# Substitutions in a minibinder for a Corynebacterium Tyr recombinase domain

The target was a Tyr recombinase domain-containing protein from Corynebacterium, possibly just one domain of it.

Target sequence: MLRAQLLTILDLTTGAGLSSQEIRHLRGSDISPLELPERTVVQIAVRKKGVVSRVVPVVCPVRGHRLLTRAREVGQGYVFPIVGETMPRNAICHVAEELVEQGFPGFNAAALRNRWVVKLASDPGVPAAMLMKMAGIADLRVLHDLEADLPKFSPEDEARALLHCKGEDL

Starting binder: MKNFTKKEKEKAKELYKSVKKEIDPNTSESEINYIILIAWADLYGDDEDGFIILPKFYEVYKELKKKEQ

Computed backbone of the complex, before any changes:
Amino acid sequence: MLRAQLLTILDLTTGAGLSSQEIRHLRGSDISPLELPERTVVQIAVRKKGVVSRVVPVVCPVRGHRLLTRAREVGQGYVFPIVGETMPRNAICHVAEELVEQGFPGFNAAALRNRWVVKLASDPGVPAAMLMKMAGIADLRVLHDLEADLPKFSPEDEARALLHCKGEDL
Amino acid sequence: MKNFTKKEKEKAKELYKSVKKEIDPNTSESEINYIILIAWADLYGDDEDGFIILPKFYEVYKELKKKEQ
């Protein structure tokens, strides 16, 4: 149980940028395949107050396969594994507490989500508008809190990036 | 690594190699712990006894790091 819970947390935080609350509400019916010309990937309809607030693709084959398999197992049930029928409010932090009890330092789910945000923000193929939409952030000021983790670029790197842009007007 | 089977020792070496690719001298201890957790999940998440193995791998990581210094 606890192992499956940890894997689900990692797949959904570092792999898809969900918060603890979003993980606790996720249903199997929210996870579906997405067919692209290149291949089939996975997508997650992330809910806030019962309504889909954003859709996040999961392109890692291992994480995507694990999530789809789980979704098919549970149908409209919870993706996050629980004992019984009622989702505990502390379900995610309880996993971290159990890891600490077993001698691992634990984790912070917000920090794990932030790793996903930083990874996307650092990828030149992910424009800011795309990042904001996938991450469910309305304001780039959120990235200010993560500035220390963002990549540093030389003036030469910045110049090269502009050379590849069609913006001769820059 | 005294209480590890041969298979567990081999897995610990794989974990250590995977973690070393992701860190540099400026990587914080907290960040290293997240890297260990993620690497463990990617390499061995489907293995039985996962949480017992994870604390062991954390201790093995520290031992292997000492030996390389």

All structures and changes in binding described here were predicted by computation, not measured.

## Round 1: Trp40Tyr

Trp40Tyr left predicted binding about the same and was not kept. In the binder's second helix, Trp40 had rested against the target's Arg3, Leu6 and Leu7, whereas the smaller tyrosine only grazed Arg3 and Leu7. Full coverage of this patch seemed dispensable.

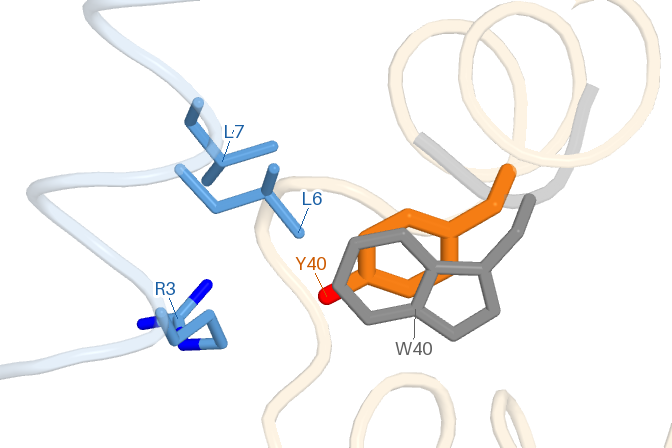
Trp40Tyr beside target Arg3, Leu6 and Leu7, with the old side chain gray, the new one orange and target residues blue. Each close-up shows one of several predicted models, with close polar atoms joined by dashes; a bond that most other predictions lack is treated as absent in the text.

## Round 2: Glu48Asp

Glu48Asp, in the third helix, was level with the working design by the score and was set aside. The glutamate had only brushed the target's Arg3, so little was lost when the shorter aspartate made no lasting contact.

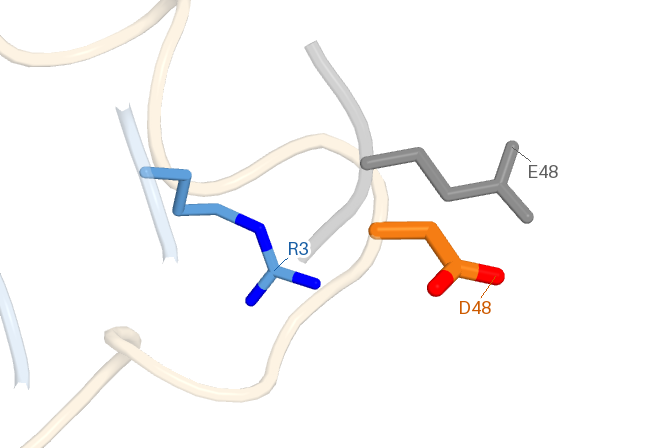
Glu48Asp near target Arg3.

## Round 3: Asn33Val + Leu54Arg

Asn33Val + Leu54Arg made a far poorer predicted binder. Asn33, in the second helix, had lain against the target's Pro105, and Leu54, in the third, against Phe104. The variant could not be placed reliably on the target. A charged arginine may have suited that greasy loop badly, but either substitution could have been responsible.

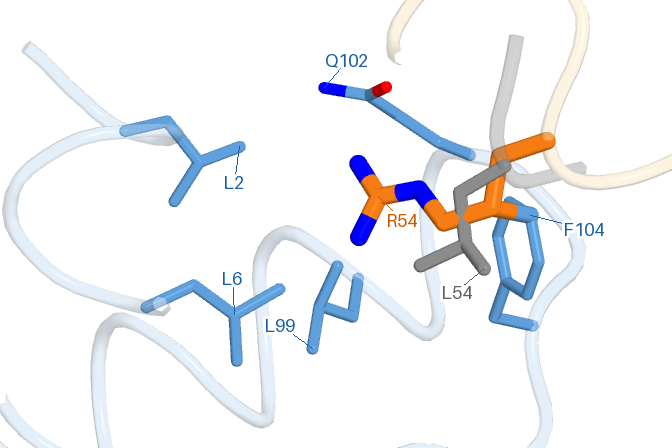
Leu54Arg with target Leu2, Leu6, Leu99, Gln102 and Phe104.

## Round 4: Tyr34His

Tyr34His was far superior by the score and became the working design. In the second helix, Tyr34 had touched the target's Phe107, Ala111, Leu112 and Arg115 and hydrogen-bonded to the backbone of Asn108. Histidine kept that bond and the packing against Phe107 and Leu112, but let go of the other two residues.

The binder's Glu22, in the first helix, also gained a salt bridge to target Arg115. The smaller ring may have fitted the site better while freeing the arginine for a charged partner.

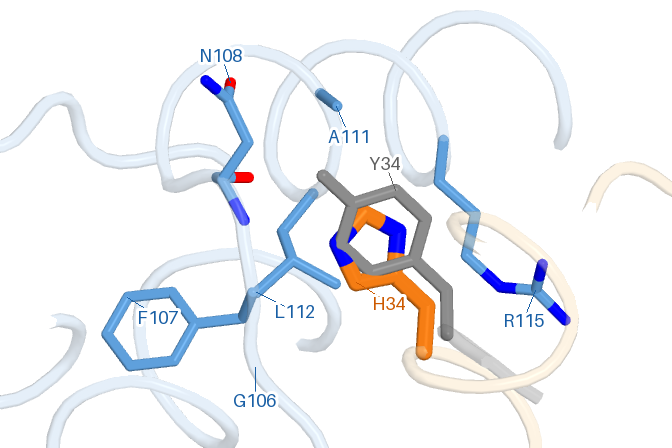
Tyr34His among target Phe107, Asn108, Ala111, Leu112 and Arg115.

## Round 5: Glu31Ala + His34Lys

With Glu31Ala + His34Lys, the design was a much poorer predicted binder. Alanine removed a salt bridge from the second helix to the target's Arg115. Lysine lay against target Ala111 and Leu112, losing both Phe107 and the bond to Asn108. A flexible chain was plausibly a poor stand-in for the ring, though the two effects were not separated.

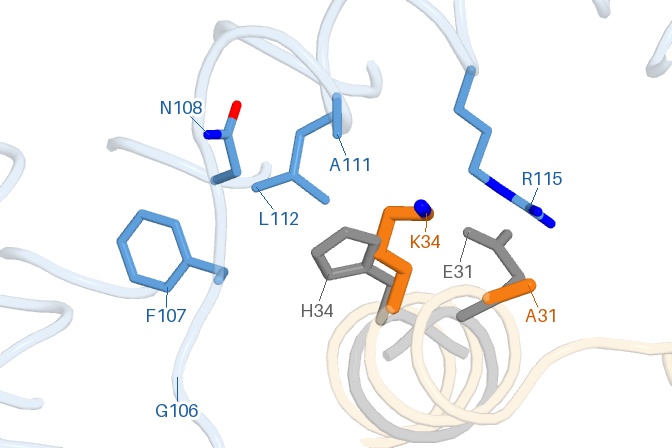
Glu31Ala + His34Lys with target Phe107, Asn108, Ala111, Leu112 and Arg115.

## Round 6: Glu31Trp

Glu31Trp proved inferior by the score. Tryptophan leaned on the target's Arg115 in place of the salt bridge, and the binder's contacts around target Phe104 and Pro105 rearranged. The bulky ring may have disturbed how the helix sat.

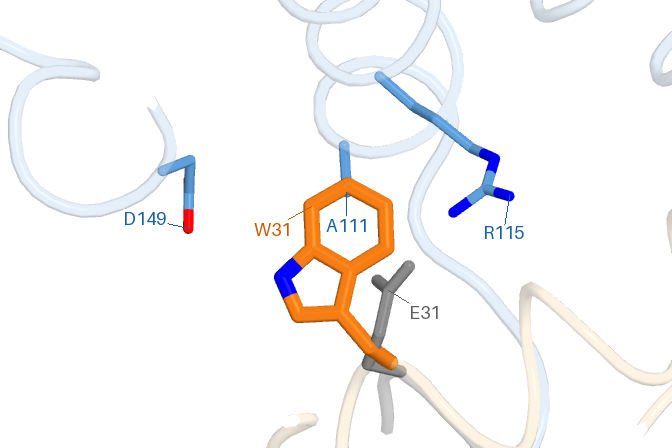
Glu31Trp near target Ala111, Arg115 and Asp149.

## Round 7: Leu37Ala + Ile38Leu

A far poorer predicted binder came from Leu37Ala + Ile38Leu. Midway along the second helix, Leu37 had spanned the target's Leu6, Leu10, Pro105 and Phe107, while alanine scarcely reached Leu10. The new Leu38 kept isoleucine's contacts with target Thr14 and Arg115 and added Leu10. Lost hydrophobic packing at 37 was the likelier cause, although it was not tested alone.

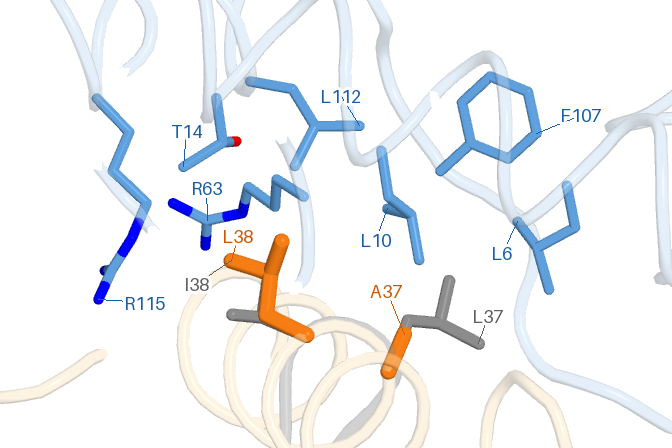
Leu37Ala + Ile38Leu with target Leu6, Leu10, Thr14, Phe107 and Arg115.

## Round 8: His34Met + Asp46Asn

His34Met + Asp46Asn was inferior to the working design by the score. Like lysine, methionine touched the target's Ala111 and Leu112 without holding Phe107 or the Asn108 backbone. In the binder's loop between the second and third helices, Asn46 hydrogen-bonded to target Arg66, which aspartate had rested against. Losing either the ring or the negative charge could have mattered.

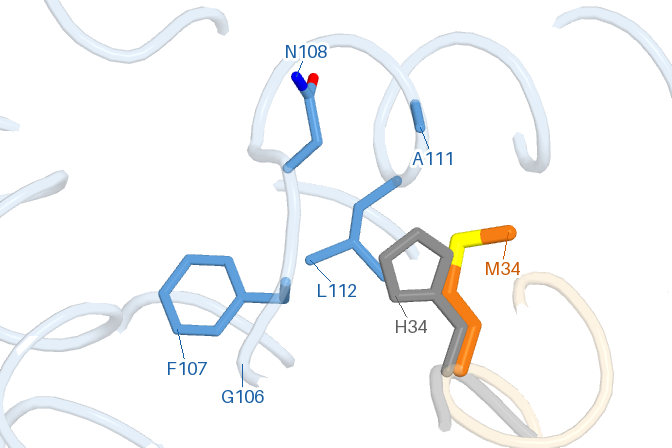
His34Met beside target Phe107, Asn108, Ala111 and Leu112.

## Round 9: Ile38Ser

Ile38Ser alone produced a much poorer predicted binder. Isoleucine had fitted against the target's Thr14 and Arg115, both of which the small, polar serine hardly reached. New contacts elsewhere did not compensate, suggesting that this position needed nonpolar bulk.

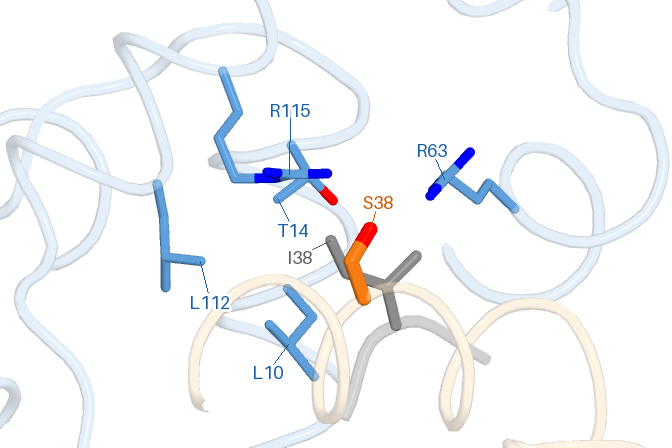
Ile38Ser with target Leu10, Thr14, Arg63, Leu112 and Arg115.

## Round 10: His34Phe

By the score, His34Phe was far inferior. Phenylalanine touched the same target side chains as the original tyrosine, including Arg115, but could not hydrogen-bond to Asn108. The salt bridge from binder Glu22 to Arg115 also vanished. Aromatic character was apparently not enough: of the residues tried here, only histidine combined a compact ring with the hydrogen bond.

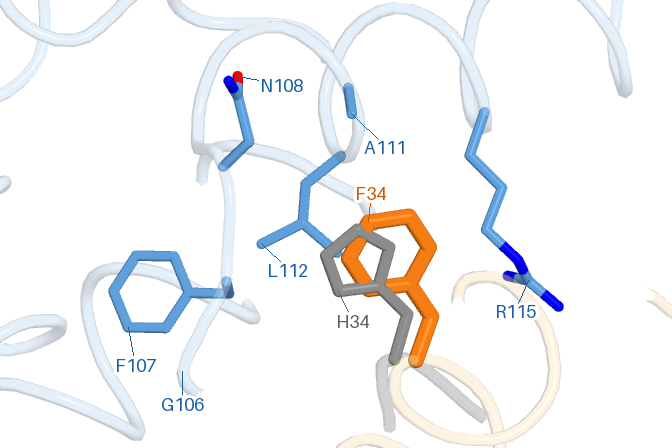
His34Phe among target Phe107, Asn108, Ala111, Leu112 and Arg115.

## Round 11: Glu31Phe + Tyr58Phe

Glu31Phe + Tyr58Phe yielded a poorer predicted binder. Phe31 traded the salt bridge for packing against the target's Arg115, much as tryptophan had. In the third helix, Phe58 kept target Pro105 and added Phe104. The resemblance to round 6 pointed to the ring at 31, without clearing the other substitution.

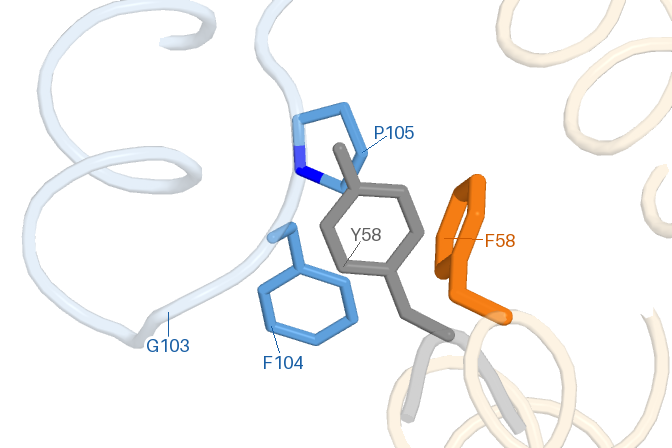
Tyr58Phe beside target Gly103, Phe104 and Pro105.

## Round 12: Asp42Ser + Pro55Ile

Asp42Ser + Pro55Ile roughly tied with the working design by the score and was not adopted. Serine gave up the second helix's salt bridge to the target's Arg63. In the third helix, isoleucine touched target Gln102, where proline had touched Phe104. Either both changes mattered little or they offset each other.

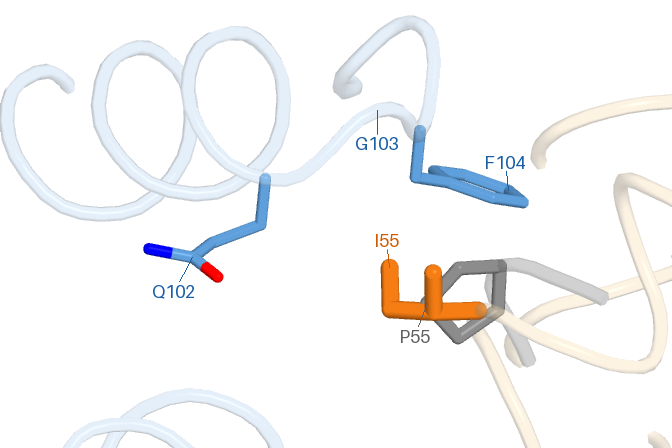
Pro55Ile near target Gln102, Gly103 and Phe104.

## Round 13: Lys17Asp + Pro55Lys

Lys17Asp + Pro55Lys gave a better predicted binder, and both were carried forward. Position 17, in the first helix, had no steady contact with the target before or after. Lys55 kept proline's packing against target Phe104 and added a hydrogen bond to the backbone of Gln102, while binder Leu54 gained target Pro105. Lysine's long nonpolar stem and polar tip seemed to suit this helix end, though an indirect contribution from Asp17 remained possible.

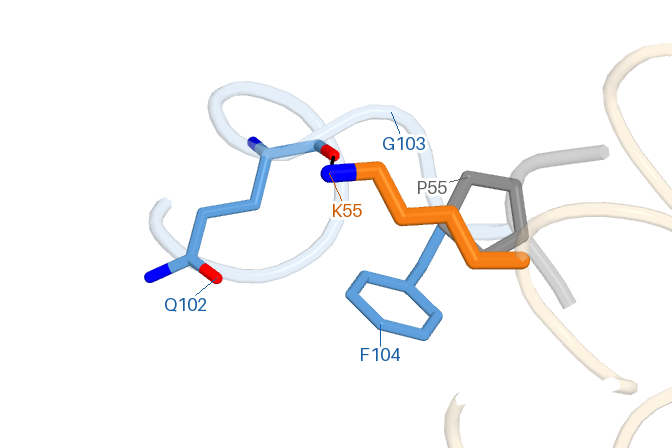
Pro55Lys with target Gln102, Gly103 and Phe104.

## Round 14: Asp42Gly + Glu48Asp

Predicted binding hardly moved with Asp42Gly + Glu48Asp, and neither was kept. Glycine lost the salt bridge to the target's Arg63 and only skimmed Val62, while position 48 still just grazed target Arg3. That bridge had now been removed twice without evident cost.

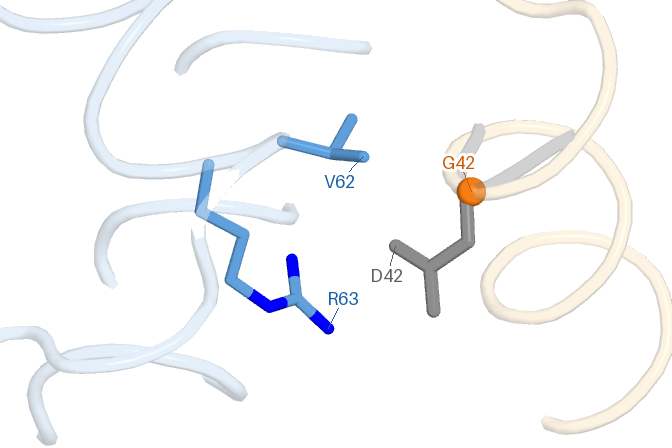
Asp42Gly near target Val62 and Arg63.

## Round 15: Lys55Ser

Lys55Ser was inferior by the score. Serine still touched the target's Phe104 but lost the bond to the Gln102 backbone, presumably being too short. This single substitution supported a real role for lysine in the gain of round 13.

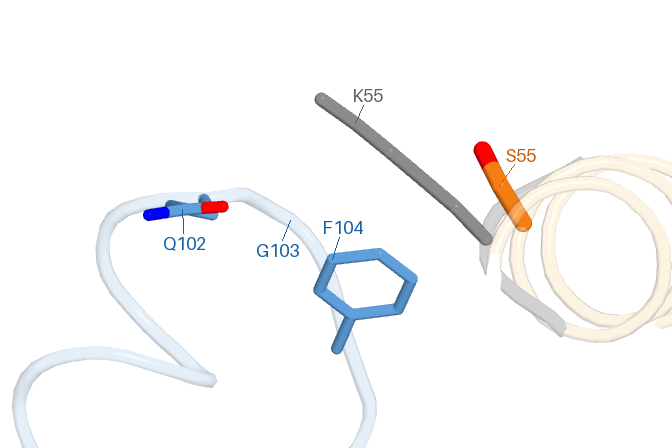
Lys55Ser beside target Gln102, Gly103 and Phe104.

## Round 16: Glu31Leu

Glu31Leu was an equally good predicted binder, more or less, and the working design stayed as it was. Leucine lost the salt bridge and made only faint contact with the target's Arg115. The earlier setbacks with rings here therefore probably reflected their bulk or shape more than the missing charge.

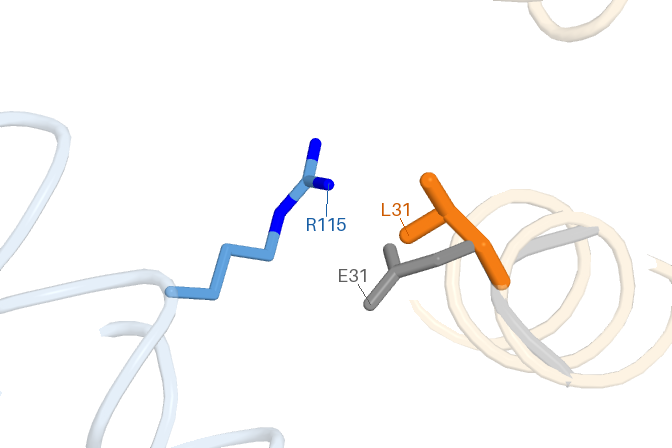
Glu31Leu near target Arg115.

## What the target wants

The best design carried Lys17Asp + Tyr34His + Pro55Lys. It was a far better predicted binder than the start, with a confidently modelled interface.

Final binder: MKNFTKKEKEKAKELYDSVKKEIDPNTSESEINHIILIAWADLYGDDEDGFIILKKFYEVYKELKKKEQ

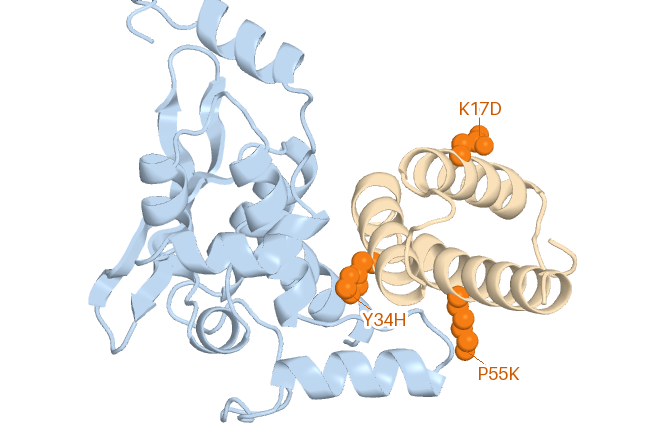
The final complex, with the target pale blue, the binder pale orange and side chains that differ from the start as orange spheres.

The predictions favored an interface centred on the binder's second helix. Position 34 did best with histidine, packed against target Phe107 and Leu112 and bonded to the Asn108 backbone, leaving Arg115 available to binder Glu22. Position 38 needed a sizeable nonpolar side chain against target Thr14 and Arg115, and position 37 probably needed the same against Leu6, Leu10, Pro105 and Phe107.

In the third helix, binder Phe51, Leu54 and Tyr58 covered the target's Phe104 region, and the predictions favored lysine at 55, long enough to reach the Gln102 backbone. Binder positions 40, 42 and 48 tolerated the changes tried, and the salt bridges from 31 and 42 looked optional.

The predictions argued against larger rings or flexible chains at 34, aromatics at 31, and small side chains at 38 or 55. On the evidence of paired substitutions only, they also discouraged alanine at 37 and combining valine at 33 with arginine at 54.